Target, a bacterial phenylacetate–CoA ligase or one domain of it: MFVDPEQIAEISRKHPGLGRLRLVVDWVNQADVMTLKVEAPQPSPDLEKAMTDTIRTVCKVGGKVEFASVGALPNDGKVIDDVRKYT

Starting binder, a nanobody of 124 residues: QVQLVESGGGLVQAGGSLRLSCAASRRTDNIIAAAWFRQAPGKEREFVAKIYWDDGSTTYGDSVKGRFTISRDNAEYLVYLQMDSLKPEDTAVYYCAAQRPLSKYNYDKFRTYWGQGTQVTVSS

Computed backbone of the complex, before any changes:
Amino acid sequence: MFVDPEQIAEISRKHPGLGRLRLVVDWVNQADVMTLKVEAPQPSPDLEKAMTDTIRTVCKVGGKVEFASVGALPNDGKVIDDVRKYT
Amino acid sequence: QVQLVESGGGLVQAGGSLRLSCAASRRTDNIIAAAWFRQAPGKEREFVAKIYWDDGSTTYGDSVKGRFTISRDNAEYLVYLQMDSLKPEDTAVYYCAAQRPLSKYNYDKFRTYWGQGTQVTVSS
């Protein structure tokens, strides 16, 4: 995976006050896609847009942002979850 | 369509050096980044180094910082990996990878291209 945990930490630093971040990398319609799952106390369209822009700046590729409630993401030490299946 | 081919692997004594090269089968524009990964027997694939095309910034895995250098040129090779002060734990198959968007207008979707790998063996 080209994106590394330090880049995820940089996104977290640019958007303080959030819970855990978890990047999911998947294979959809013959392309790689990234979804950043974000524990947010106060999710909003403005925050979604800001974080989407930050992903592009930090990771140099686009991705989607999905909000979750604080504590909803797995607490397993995984910041990047590569679930790609190439079939 | 784009195929990546690594070269420059081989057997080297500890403390020695190797330079790996990665070539693309055709002209490759719209490169976001290129990287090297490695995989030793029985281990997961490990990140080694990456370089971004837009600003030339590089990142290295902790186990290779200060010993390995990733670079690019504008010729037919995509990237190089200079490996200095080699250790037996550097023994692995080294893979080149490149990341490109599906189009220059939509970076939300991208594709990762992988080489077949080149063996590096460091003897004590």
């Amino acid at each position: 995976m080209f994106v590394d945990p330090e880049q995820i930490a940089e996104i977290s630093r640019k958007h303080p006050g959030l819970g855990r971040l978890r990047l999911v990398v998947d294979w959809v319609n013959q392309a790689d896609v990234m979804t950043l799952k974000v524990e947010a106390p106060q999710p909003s369209p403005d925050l979604e847009k800001a974080m989407t822009d930050t992903i592009r700046t930090v990771c140099k590729v686009g991705g989607k942002v999905e909000f979750a409630s604080v504590g909803a993401l797995p607490n397993d030490g995984k910041v990047i979850d590569d679930v790609r299946k190439y079939t | 369509q784009v195929q990546l081919v690594e070269s420059g692997g081989g057997l080297v004594q500890a403390g020695g050096s190797l330079r790996l090269s990665c070539a693309a089968s055709r002209r490759t524009d719209n490169i976001i980044a290129a990287a090297w990964f490695r995989q030793a027997p029985g281990k997961e694939r490990e990140f080694v180094a990456k370089i971004y095309w837009d600003d030339g910034s590089t990142t290295y895995g902790d186990s290779v910082k200060g010993r390995f250098t990733i670079s690019r040129d504008n010729a037919e090779y995509l990237v190089y990996l200079q490996m200095d002060s080699l250790k037996p734990e550097d023994t692995a198959v080294y893979y080149c990878a490149a990341q490109r968007p599906l189009s220059k207008y939509n970076y939300d979707k991208f594709r990762t291209y992988w080489g077949q790998g080149t063996q590096v063996t460091v003897s004590s």

The site combined the target's N-terminal stretch (Met1 to Gln7), a strand-and-loop segment (Val25 to Met34) and a helix end with its following loop (Arg56 to Gly63). The nanobody met it mainly through its three binding loops, CDR1, CDR2 and CDR3, numbered here sequentially along the chain. Every structure and binding effect below was computed, and none was measured.

## Design 1: positions 97 and 108

Changing the binder's alanine 97 to glutamate and aspartate 108 to asparagine was a predicted loss for binding. In CDR3, Ala97 had rested against the target's Phe2, while Asp108 only grazed its Gly62 and Gly63. The variant had no reliable pose, but a charge beside an aromatic ring was a plausible problem.

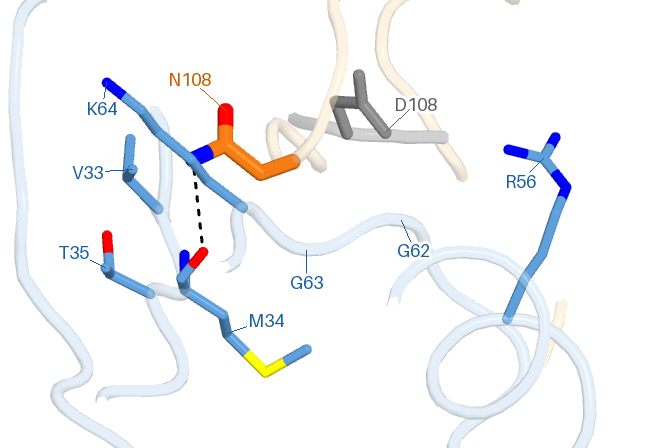
Aspartate 108 to asparagine near the target's Gly62 and Gly63, with the old side chain gray, the new one orange and target residues blue. Here and below, any dashes link polar atoms that lie close in one sampled model; the discussion ignores those that don't recur across predictions.

## Design 2: positions 52 and 108

The variant with tyrosine 52 to glutamine and aspartate 108 to histidine was a weaker predicted binder than the starting design, still the current lead. Tyr52, in CDR2, had hydrogen-bonded to the target's Gln7 and lain against its Lys60. Glutamine can hydrogen-bond but lacks a broad ring, although the uncertain pose left either substitution suspect.

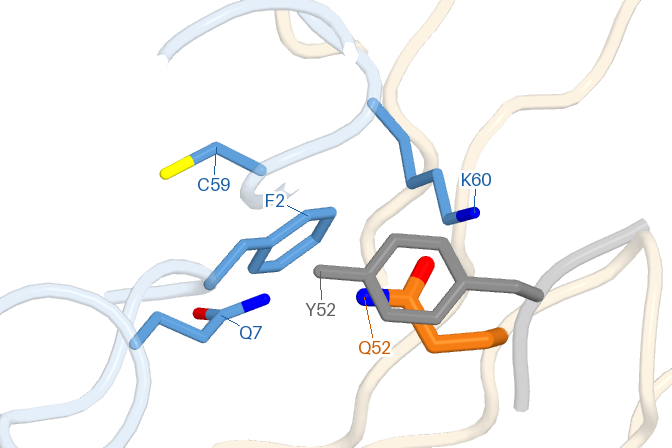
Tyrosine 52 to glutamine, with the target's Gln7 and Lys60.

## Design 3: positions 33 and 97

With alanine 33 to valine and alanine 97 to phenylalanine, the computed interface was likely worse than the current lead's. Both alanines, in CDR1 and CDR3 respectively, had touched the target's Phe2. No convincing pose emerged, perhaps because larger side chains crowded that ring out.

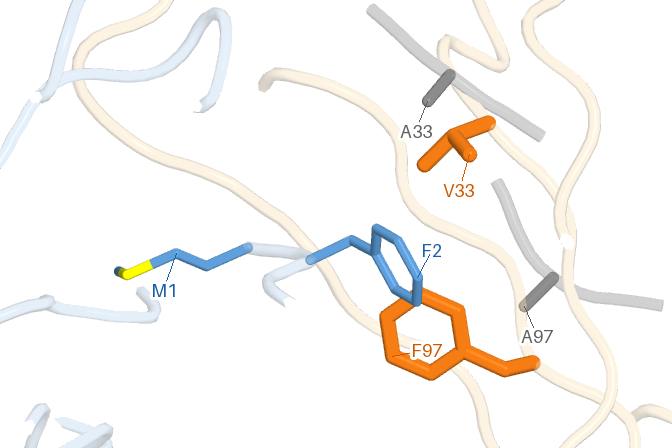
Alanine 33 to valine and alanine 97 to phenylalanine, beside the target's Met1 and Phe2.

## Design 4: position 109

Lysine 109 to arginine was a predicted gain for binding. In CDR3, Arg109 kept lysine's contact with the target's Ala31 and added hydrogen bonds to the backbone of Val28 and Asn29. The binder's Asp108 also settled against the target's Gly62. Arginine's broad tip offers several hydrogen-bond donors, which probably suited this turn's backbone. This became the current lead.

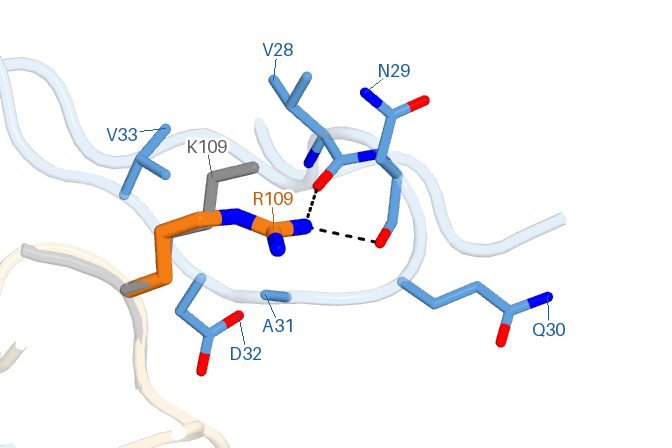
Lysine 109 to arginine, with the target's Val28, Asn29 and Ala31.

## Design 5: positions 108 and 110

The variant with aspartate 108 to threonine and phenylalanine 110 to tryptophan was a stronger predicted binder than the current lead. Thr108 stayed against the target's Gly62. Trp110 kept phenylalanine's backbone pairing with the target's Asp32 and its packing across Asp32, Val33, Met34 and Val61, and added a hydrogen bond to Asp32. An aromatic ring bearing an NH seemed suited to this greasy patch with an acidic edge, though neither substitution was tested alone. Both were carried forward.

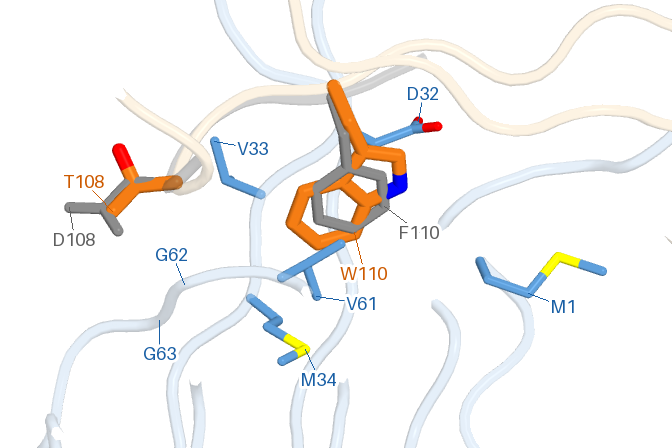
Phenylalanine 110 to tryptophan and aspartate 108 to threonine, with the target's Asp32 to Met34 and Val61 to Gly63.

## Design 6: positions 52 and 111

For tyrosine 52 to tryptophan with arginine 111 to lysine, the modelled interface was likely far worse than the current lead's. The binder's Arg111 had leaned on the target's Trp27 and Gln30 and hydrogen-bonded to the Gln30 backbone. Lysine lacks arginine's flat tip, and tryptophan lacks the hydroxyl that Tyr52 could offer the target's Gln7. Without a dependable pose, either could have mattered.

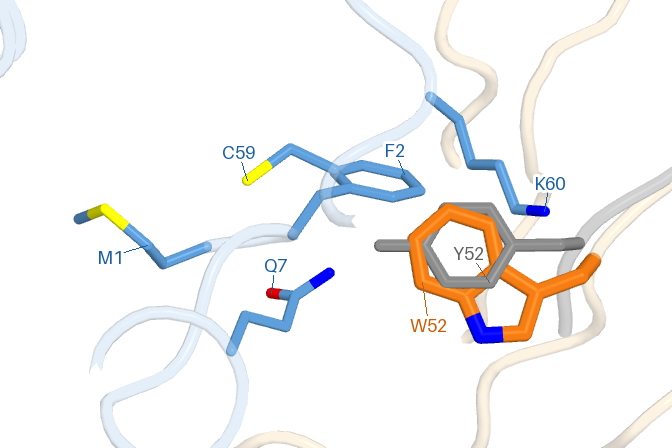
Tyrosine 52 to tryptophan, near the target's Gln7 and Lys60.

## Design 7: positions 52 and 99

Tyrosine 52 to histidine with glutamine 99 to aspartate was a large predicted loss for binding. Gln99, in CDR3, had only brushed the target's Phe2 and Val61. The pose was unresolved, but aspartate may have sat poorly by those nonpolar residues, and histidine may have fallen short of the target's Gln7.

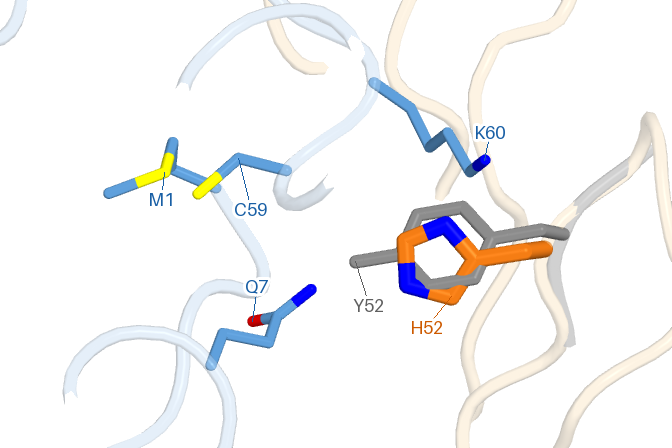
Tyrosine 52 to histidine, with the target's Gln7, Cys59 and Lys60.

## Design 8: positions 52 and 107

The variant with tyrosine 52 to leucine and tyrosine 107 to histidine was predicted to bind far more weakly than the current lead. Tyr107, in CDR3, had rested on the target's Arg56 and paired backbones with its Gly62. No trustworthy pose was found. Leucine's side chain cannot hydrogen-bond to Gln7, and histidine offers Arg56 a smaller ring.

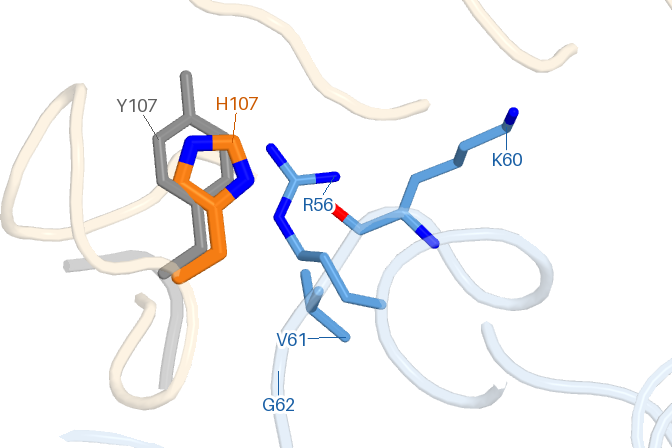
Tyrosine 107 to histidine, near the target's Arg56 and Gly62.

## Design 9: positions 34 and 52

With alanine 34 to proline and tyrosine 52 to tryptophan, the computed interface was likely much poorer than the current lead's. Ala34 had no consistent target contact, but proline could have distorted CDR1 between Ala33 and Ala35, which both touched the target's Phe2. With Tyr52 also replaced and no clear pose, the cause stayed open.

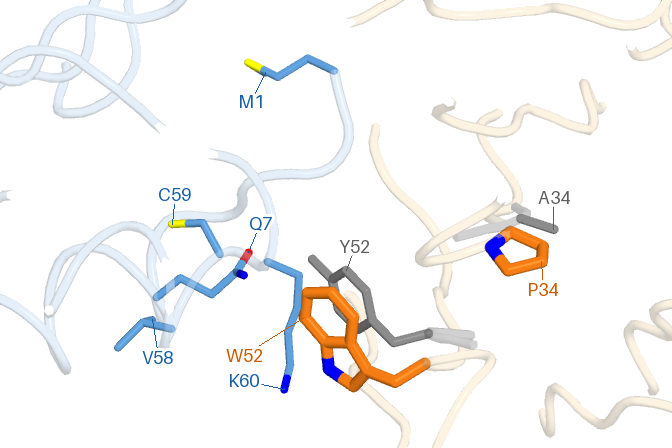
Alanine 34 to proline and tyrosine 52 to tryptophan, with the target's Met1, Gln7 and Lys60.

## Design 10: positions 54 and 99

Aspartate 54 to tryptophan with glutamine 99 to tryptophan was a large loss for predicted binding. The first substitution removed a CDR2 salt bridge to the target's Lys60, and the second added bulk near its Phe2 and Val61. Either might explain why the binder found no settled position.

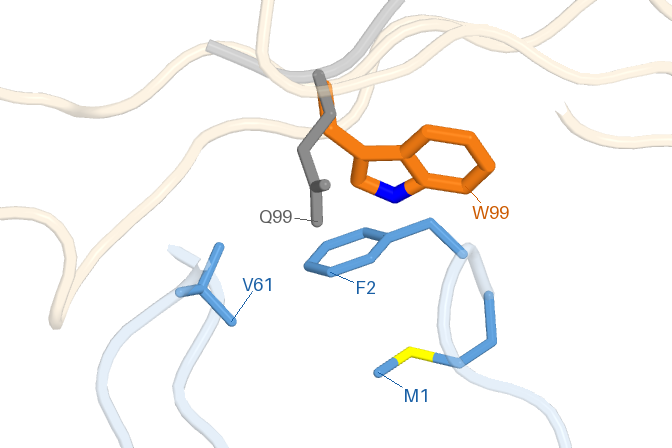
Glutamine 99 to tryptophan, beside the target's Met1, Phe2 and Val61.

## Design 11: positions 50 and 107

The variant with lysine 50 to leucine and tyrosine 107 to glycine was a far weaker predicted binder than the current lead. Lys50, in CDR2, had formed a salt bridge with the target's Asp4 and hydrogen bonds to its Gln7 and Phe2 backbone. Leucine can supply none of these, and glycine left no side chain to meet the target's Arg56. The pose was uncertain.

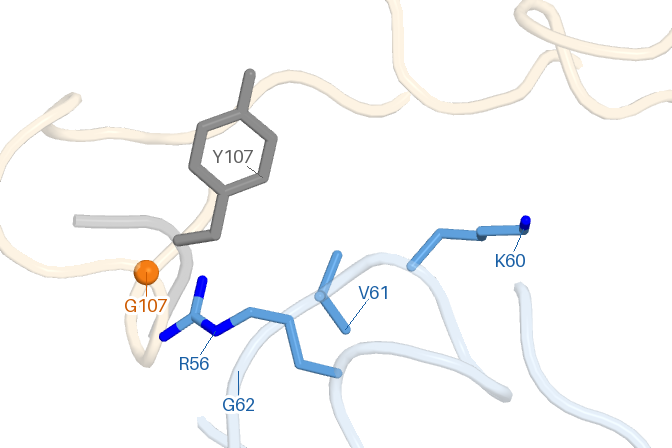
Tyrosine 107 to glycine, with the target's Arg56, Val61 and Gly62.

## Design 12: positions 52 and 112

For tyrosine 52 to phenylalanine with threonine 112 to aspartate, the modelled interface was likely far worse than the current lead's. The binder's Thr112 had touched the target's Phe2 and hydrogen-bonded to its Asp32. No reliable pose resulted, possibly because Asp112 repelled Asp32, or because Phe52 had no hydroxyl for Gln7.

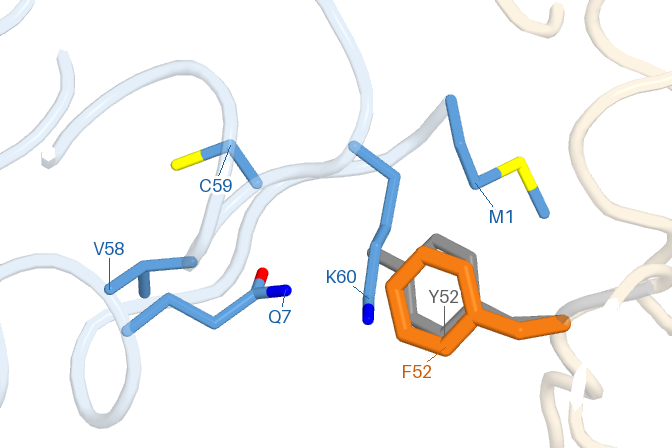
Tyrosine 52 to phenylalanine, laid onto the earlier design's pose near the target's Gln7 and Lys60.

## Design 13: position 97

Alanine 97 to glutamate, on its own, was a large predicted loss for binding. Alanine's contact with the target's Phe2 gave way to no credible pose at all. This substitution alone was therefore enough, probably because a long, charged side chain fitted badly in a snug nonpolar spot.

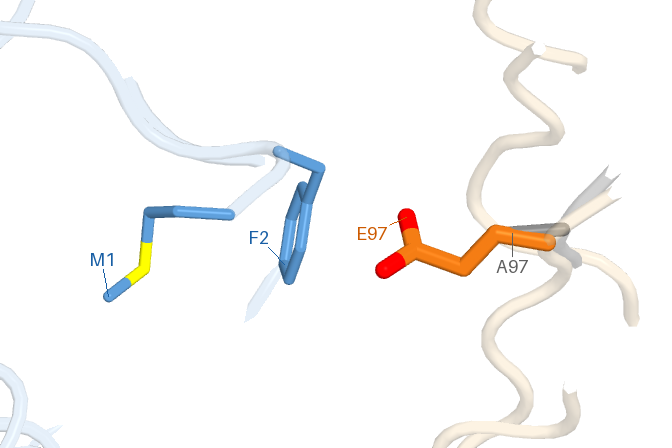
Alanine 97 to glutamate, next to the target's Met1 and Phe2.

## Design 14: position 99

The glutamine 99 to alanine variant was a weaker predicted binder than the current lead. Ala99 packed against the target's Phe2, which glutamine had only skimmed. The binder's Tyr52 gained a hydrogen bond to the Phe2 backbone, Tyr107 reached Val61, and the Thr112 backbone bonded to Asp32. These added contacts did not explain the decline.

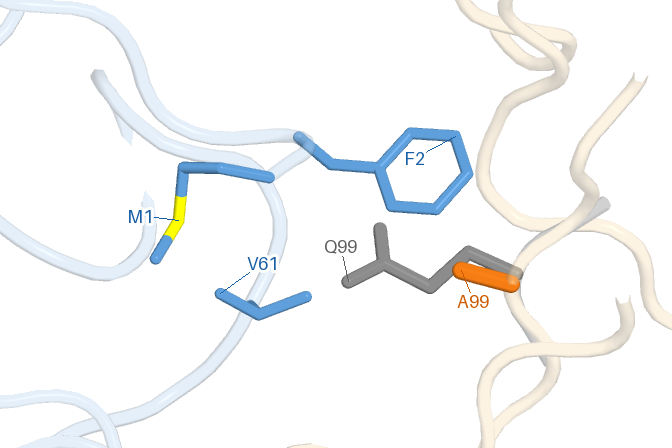
Glutamine 99 to alanine, with the target's Phe2 and Val61.

## Design 15: positions 32 and 106

With isoleucine 32 to valine and asparagine 106 to aspartate, the computed interface was likely better than the current lead's. Val32, in CDR1, kept isoleucine's contacts with the target's Lys60 and Val61, while CDR3 position 106 had no steady partner before or after. The binder's Gln99 now packed against Val61 and its Thr112 backbone bonded to Asp32, though Arg109 lost its bond to Val28. A subtle resettling may have helped, but the contacts gave no clear reason. Both substitutions were carried forward.

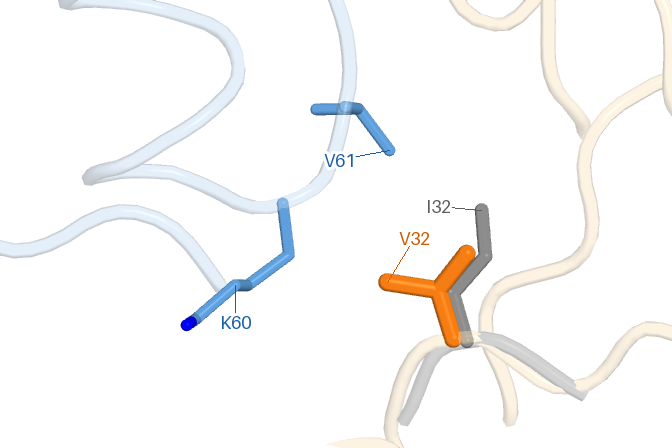
Isoleucine 32 to valine, against the target's Lys60 and Val61.

## Design 16: positions 97 and 107

Alanine 97 to glutamate with tyrosine 107 to aspartate was a large predicted loss for binding. Asp107 kept its contacts with the target's Arg56 and Gly62 and gained a salt bridge to Arg56, but no longer touched Val61. Glu97 met the target's Met1 instead of Phe2. The binder's Ala35 and Thr112 also lost Phe2, and Gln99 lost Val61, although Thr112 gained a hydrogen bond to Arg84. As Design 13 suggested, glutamate probably disrupted the packing around Phe2, outweighing any benefit from the new polar contacts.

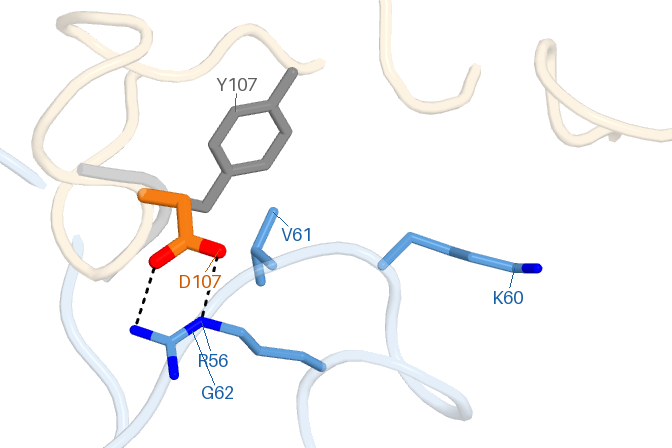
Tyrosine 107 to aspartate, with the target's Arg56, Val61 and Gly62.

## The resulting binder

The best overall was Design 15: QVQLVESGGGLVQAGGSLRLSCAASRRTDNIVAAAWFRQAPGKEREFVAKIYWDDGSTTYGDSVKGRFTISRDNAEYLVYLQMDSLKPEDTAVYYCAAQRPLSKYDYTRWRTYWGQGTQVTVSS

It carried Val32, Asp106, Thr108, Arg109 and Trp110. Its predicted binding was far better than the starting design's, with moderate confidence in the modelled interface.

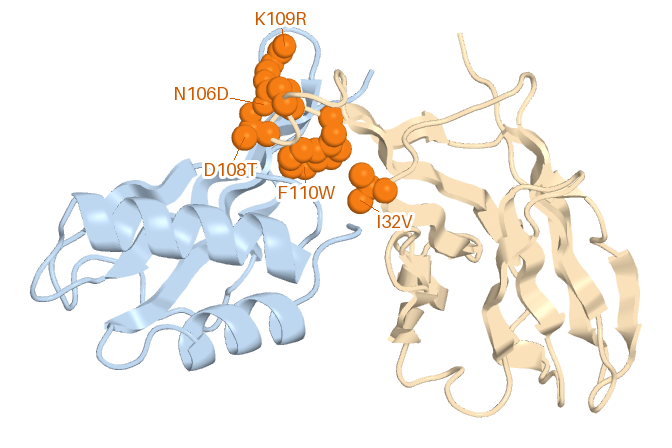
The final complex, with the target pale blue, the binder pale orange and side chains that differed from the start as orange spheres.

The predictions favored small, nonpolar binder residues at 33, 35 and 97 around the target's Phe2, with glutamine rather than alanine at 99. Along the target's Asn29 to Met34, they favored arginine at 109 for backbone hydrogen bonding and a large aromatic at 110, with tryptophan at 110 and threonine at 108 supported only as a pair. Val32 and Asp106 likewise shared their credit.

The best model also kept the binder's Lys50 and Tyr52 facing the target's Asp4 and Gln7, acidic Asp54 and Asp55 by Lys60, Tyr107 on Arg56, Arg111 on Trp27 and Gln30, and Thr112 by Asp32. Every design replacing Tyr52 fared worse, though always alongside a second substitution. The predictions argued most directly against glutamate at 97 and, more tentatively, against added bulk or negative charge elsewhere around Phe2.